# Mutating a minibinder against trout ubiquitin-like protein 4A-A

The target was ubiquitin-like protein 4A-A from rainbow trout (Oncorhynchus mykiss). Its site spanned a largely hydrophobic helical surface and a set of strands bearing both nonpolar and basic side chains.

Target sequence: MILTVKPLQGKECNVQVTEDEKVSTVKELVSERLNIPASQQRLLYKGKALADEHRLSDYSIGPEAKLNLVVRPAGERSGVAGMASSSSAVGGVWQTLSTVLAKHFSPADAAKVQEQLVKDYERSLRQLSMDDIERLAGRLLHPDSEGMDTSYMD

Starting binder: SFFRRLMMSILIETVIPILLQYRETMSKSKLIRAGTDTYYAIGRHFGMEEAADEAVVRFGKKVNQ

Here is the predicted structure of the unmutated complex.
Amino acid sequence: MILTVKPLQGKECNVQVTEDEKVSTVKELVSERLNIPASQQRLLYKGKALADEHRLSDYSIGPEAKLNLVVRPAGERSGVAGMASSSSAVGGVWQTLSTVLAKHFSPADAAKVQEQLVKDYERSLRQLSMDDIERLAGRLLHPDSEGMDTSYMD
Amino acid sequence: SFFRRLMMSILIETVIPILLQYRETMSKSKLIRAGTDTYYAIGRHFGMEEAADEAVVRFGKKVNQ
């Protein structure tokens, strides 16, 4: 079967495979066609990322399917043992974003983007808190309702 | 888990329209690269890098429209 692989930028490529092929094999074929290392490729089908060790049939990928290709940035590895990766604190995300924005924007634009982002994000979190209060009020109105759905942790 | 996924989703959804404001002042390739790096950095921060994959595709499609 022939699959169409569509990068975010540039021309599509076609690869000929069987439905039993592993995703990793498809990535090697794409690597040959587009000269993108397989380790940097993310293939998506209908918005779902494909795992290397799975087969195309595991995702119900058939003839003439269209896959999206995203090129993941090369790992941000330095000789420092991952000290820049301590991101458990909430404040850490703002520093991470500041660093990334500085790579791509002027200092003025990076500051503007981050200022707008912090403001809009905090506004969205406040609105979410009100929705949570409304949900709790709904549960109080139905005290005998059973917990029917166990998918809350998905 | 649920709250981490929700907080990450809100952050990504907030970033998308802000970066799209630069669509006319940055080349498409530069803007897509900026967005890609940003969404994967957010995904790594929340330990949910695979959730960033979808955001990158969606952002790239909006830039290319």

The 65-residue binder had three helices. Helix 1 lay against target L117 and Y121, helix 2 bridged target H104 and P73, and helix 3 crossed the strands near target R42 and V70. All structures and outcomes here were predicted rather than measured, and real binding may differ.

## 1. S1→I + R33→Q

Binder S1, at the N-terminus, had no stable target contact, while R33 in helix 2 rested against target H104. The variant was predicted to be detrimental, and the starting design remained the incumbent. Q33 still met H104 and I1 stayed free, but binder D53 lost its salt bridge to target R72, which now lay near the like-charged binder R44. The cost may therefore have been indirect.

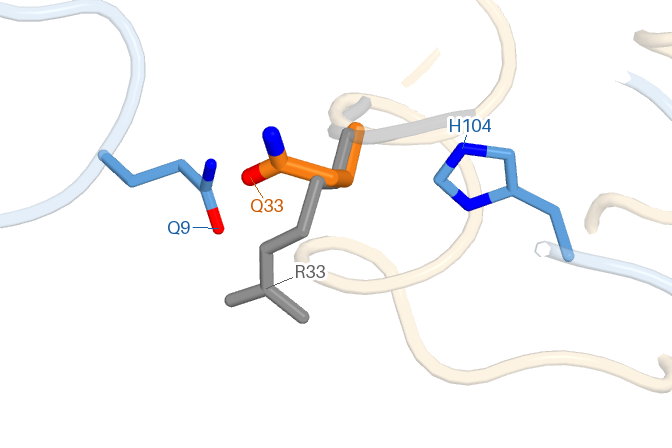
R33→Q is shown with target Q9 and H104, with the old side chain gray, the new one orange and target residues blue. The close-ups each come from a single predicted structure, whose polar contacts are dashed; a bond that most other predictions lack is treated as absent in the text.

## 2. D37→E + T38→V + D53→E

In helix 2, D37 hydrogen-bonded to target H104 and T38 grazed target L97, V100 and L101. In helix 3, D53 formed salt bridges with target R42 and R72 and touched L44. Compared with the incumbent, this variant gained predicted affinity and was carried forward.

E37 kept the hydrogen bond, reached target V100 and added a salt bridge to K103. V38 remained peripheral, and E53 retained only target R42. Glutamate's longer reach toward the lysine plausibly helped, although no mutation was tested alone.

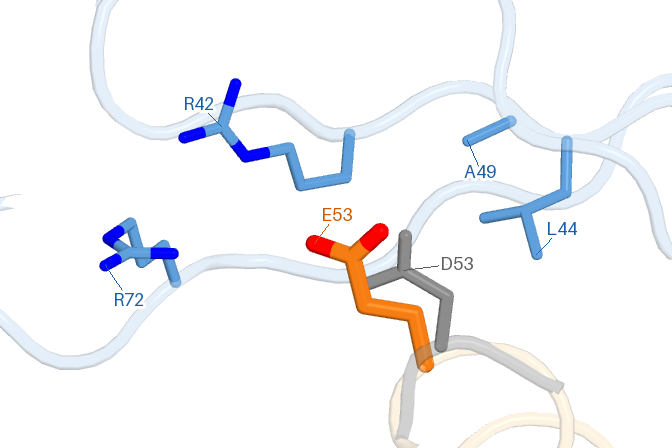
D53→E is shown with target R42, L44, A49 and R72.

## 3. F3→L + E50→D

F3 in helix 1 lay against target M153, and E50 in helix 3 skimmed target A49. For modelled binding, the pair was detrimental and was dropped. L3 had no lasting contact. D50 gained a salt bridge to target R42, but neighbouring binder E49 lost its own to target R72, suggesting that one ion pair had merely replaced another.

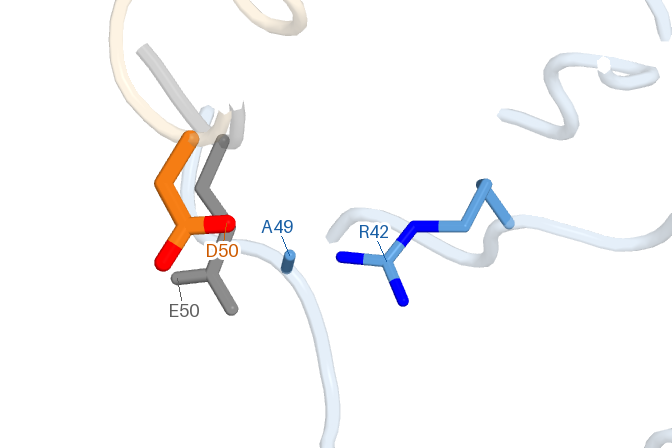
E50→D is shown with target R42 and A49.

## 4. F3→M + T14→Y + E50→V

T14 in helix 1 sat among target L117, D120 and Y121, while F3 met target M153 and E50 grazed A49. Against the incumbent, the variant lost heavily on predicted affinity and was discarded. Y14 kept target D120 and hydrogen-bonded to S124 but left L117 and Y121; M3 and V50 made only glancing contacts. The ring may have been too bulky for threonine's niche, though its share of the loss was unresolved.

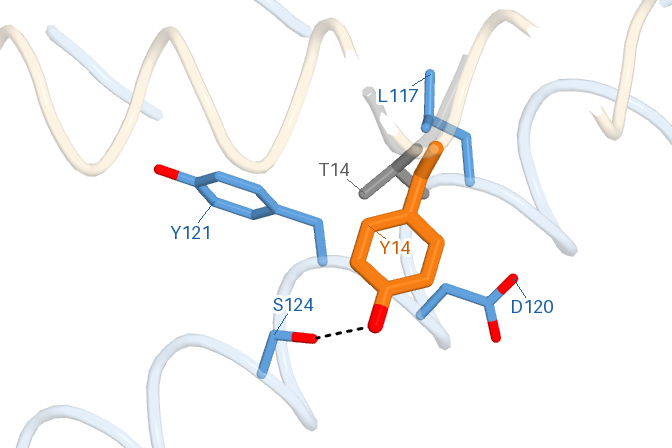
T14→Y is shown with target L117, D120, Y121 and S124.

## 5. F3→L + V56→I

Binder F3 contacted target M153, and V56 in helix 3 contacted target V70. The variant was computed to be slightly beneficial and became the incumbent. L3 again lacked a steady partner, whereas I56 spanned target L8 and V70. Its extra carbon probably covered this hydrophobic patch more fully.

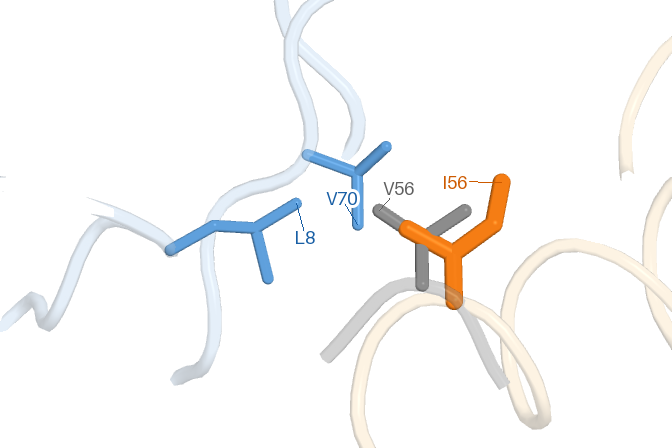
V56→I is shown with target L8 and V70.

## 6. I18→T + Q21→K

In helix 1, I18 nestled against target V113, Q116 and L117, and Q21 brushed Q116. The variant showed essentially no change in predicted affinity, so the incumbent stayed. Both new residues kept the same partners, suggesting that threonine's branched shape could stand in for isoleucine at this partly polar spot.

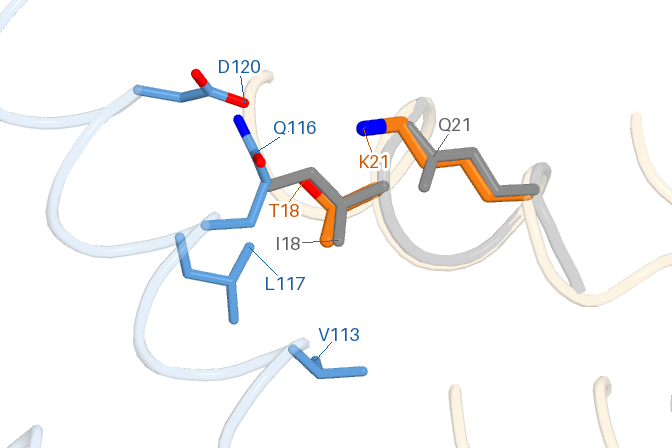
I18→T + Q21→K is shown with target V113, Q116, L117 and D120.

## 7. A34→H + H45→Y

In helix 2, A34 fitted against target H104 and F105, and H45 against target G92 and V93. As far as predicted binding went, the mutations were detrimental, and neither was kept. Y45 added packing and hydrogen bonds with target M83 and A89. H34 hydrogen-bonded to target H104 but left F105, and binder E37 lost its salt bridge to target K103. Crowding around H104 may have outweighed the added contacts.

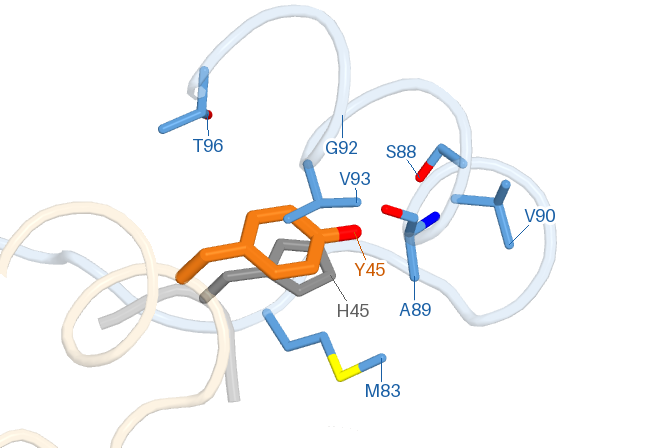
H45→Y is shown with nearby target residues, including M83, A89, G92 and V93.

## 8. T14→P + V15→A + G60→A

Binder T14 and V15 both touched target L117, with T14 also meeting D120 and Y121; G60 in helix 3 had no regular partner. The variant roughly tied on predicted affinity and was not adopted. P14 and A15 kept only faint contacts, while A60 reached target L8. That addition may have offset looser packing and proline's tendency to distort helices.

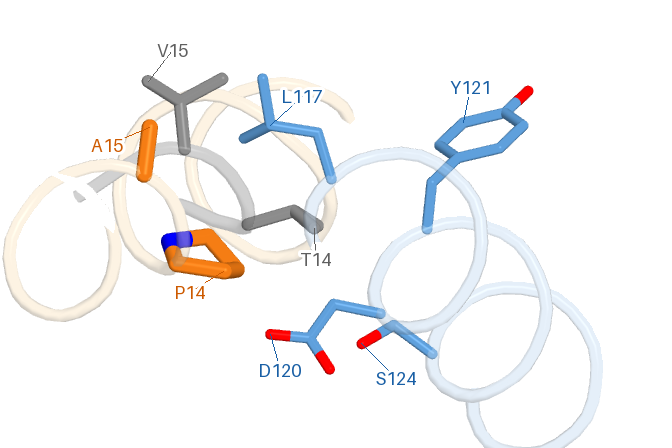
T14→P + V15→A is shown with target L117, D120, Y121 and S124.

## 9. E54→Q + K61→E

In helix 3, E54 lay against target G47, and K61 just reached target N68. The pair was predicted to be slightly beneficial and entered the incumbent. Q54 hydrogen-bonded to the target backbone at G47, binder E50 did likewise at A49, and E61 made no steady contact. An amide can donate a hydrogen bond to a backbone carbonyl where a carboxylate cannot, which may explain the gain, although the charge reversal at 61 could also have contributed.

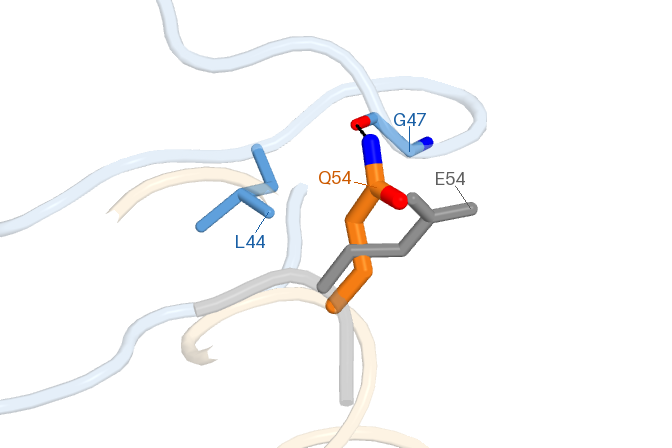
E54→Q is shown with target L44 and G47.

## 10. T14→N + I18→T + E50→W

Binder T14 and I18 flanked target L117, while E50 hydrogen-bonded to the backbone of target A49. Relative to the incumbent, modelled affinity was about unchanged, and the mutations were left out. N14 traded target L117 and Y121 for a hydrogen bond to the D120 backbone, T18 kept isoleucine's partners, and W50 disengaged. The bond to target A49 thus appeared dispensable, or its loss was compensated.

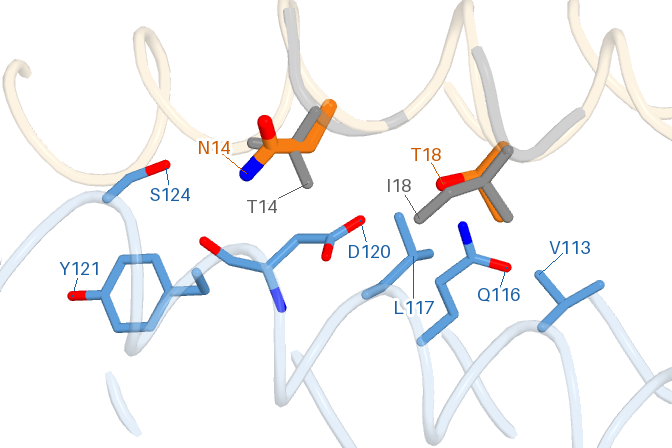
T14→N + I18→T is shown with target V113, Q116, L117, D120, Y121 and S124.

## 11. A34→V + E37→D

Binder A34 adjoined target H104 and F105, and E37 engaged target P73, K103 and H104. For predicted binding, the change was slightly detrimental, and the incumbent stood. V34 preserved alanine's contacts, but D37 held only the hydrogen bond to target H104. The shorter acid apparently could not reach the lysine, consistent with variant 2, though a cost from valine was not excluded.

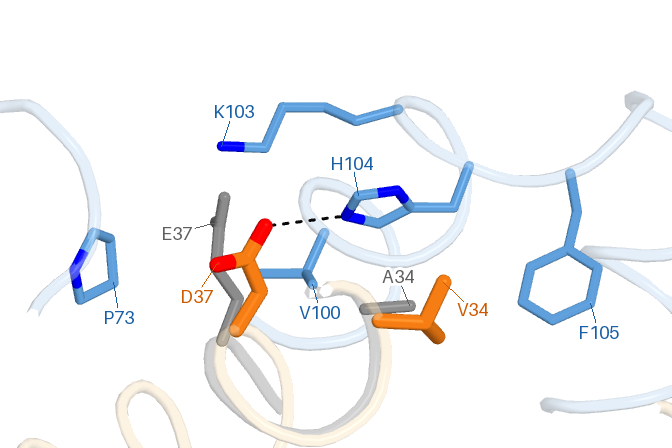
A34→V + E37→D is shown with target P73, V100, K103, H104 and F105.

## 12. S29→Y + N64→W

S29 in helix 2 lightly touched target Q9, and N64 in helix 3 hydrogen-bonded to the backbone of target L8. The variant lost to the incumbent on computed affinity and was set aside. Y29 settled against Q9 and W64 kept a bond to L8, so the local contacts did not explain the result. Salt bridges lost elsewhere, from binder R44 and E53 to target E76 and R72 respectively, may have mattered.

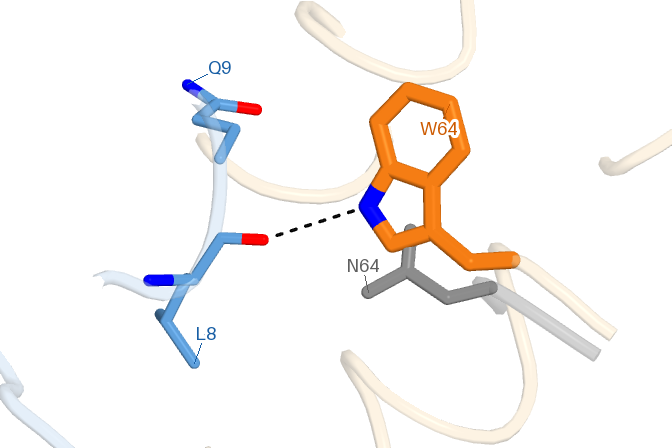
N64→W is shown with target L8 and Q9.

## 13. T14→P + V15→A + K30→R

Binder T14 and V15 shared target L117, while K30 in helix 2 had no persistent contact. The variant was predicted to be detrimental and was not retained. R30 hydrogen-bonded to the backbone of target H104, but P14 met only target D120 and A15 scarcely reached L117. Helix 1 loosened as in variant 8, perhaps this time without compensation from A60.

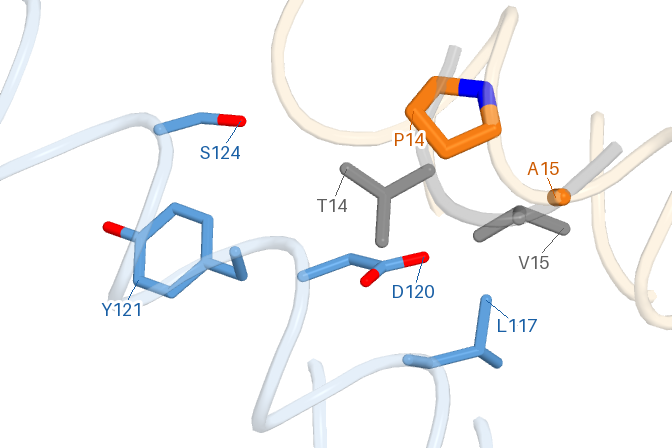
T14→P + V15→A is shown with target L117, D120, Y121 and S124.

## 14. V15→A + Q21→R

Binder V15 leaned on target L117, and Q21 grazed target Q116. Predicted affinity was about level with that of the incumbent, which was kept. A15 and R21 touched those partners only lightly, while binder I10 gained target S124, L125 and L128. Alanine therefore seemed tolerable at 15, pointing to proline or R30 as the likelier liability in variant 13.

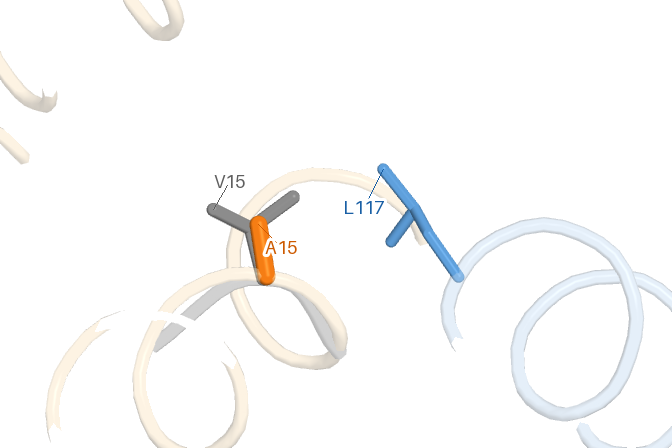
V15→A is shown with target L117.

## The best design and what the target favors

Variant 9 was the best design, with far better predicted binding than the start and a confidently modelled interface. It carried F3→L + D37→E + T38→V + D53→E + E54→Q + V56→I + K61→E.

Final binder: SFLRRLMMSILIETVIPILLQYRETMSKSKLIRAGTEVYYAIGRHFGMEEAAEQAIVRFGEKVNQ

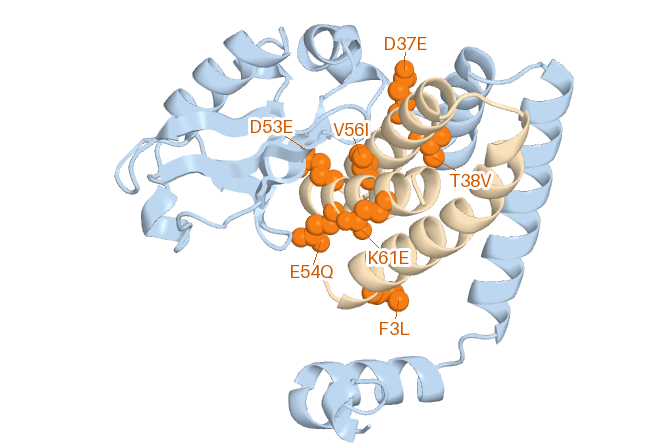
The final complex is shown with the target pale blue, the binder pale orange and the mutated side chains as orange spheres.

The predictions favor a mostly hydrophobic face on helix 1, with binder L11, I18, L19 and Y22 covering target W94, F105, V113, L117 and Y121, and a compact residue such as threonine at 14. In helix 2, they favor a small residue at 34 beside target H104 and F105, and glutamate at 37 to reach K103. In helix 3, they favor acids at 49 and 53 facing target R42 and R72, an amide at 54 for the G47 backbone, and isoleucine at 56 over L8 and V70.

Binder positions 15, 18 and 21 appear to tolerate modest changes. The changes to avoid are probably rings at 14 or 34, a shorter acid at 37, and extra bulk that adds contacts while existing salt bridges are lost. Because every variant combined mutations, these single-position preferences remain inferences.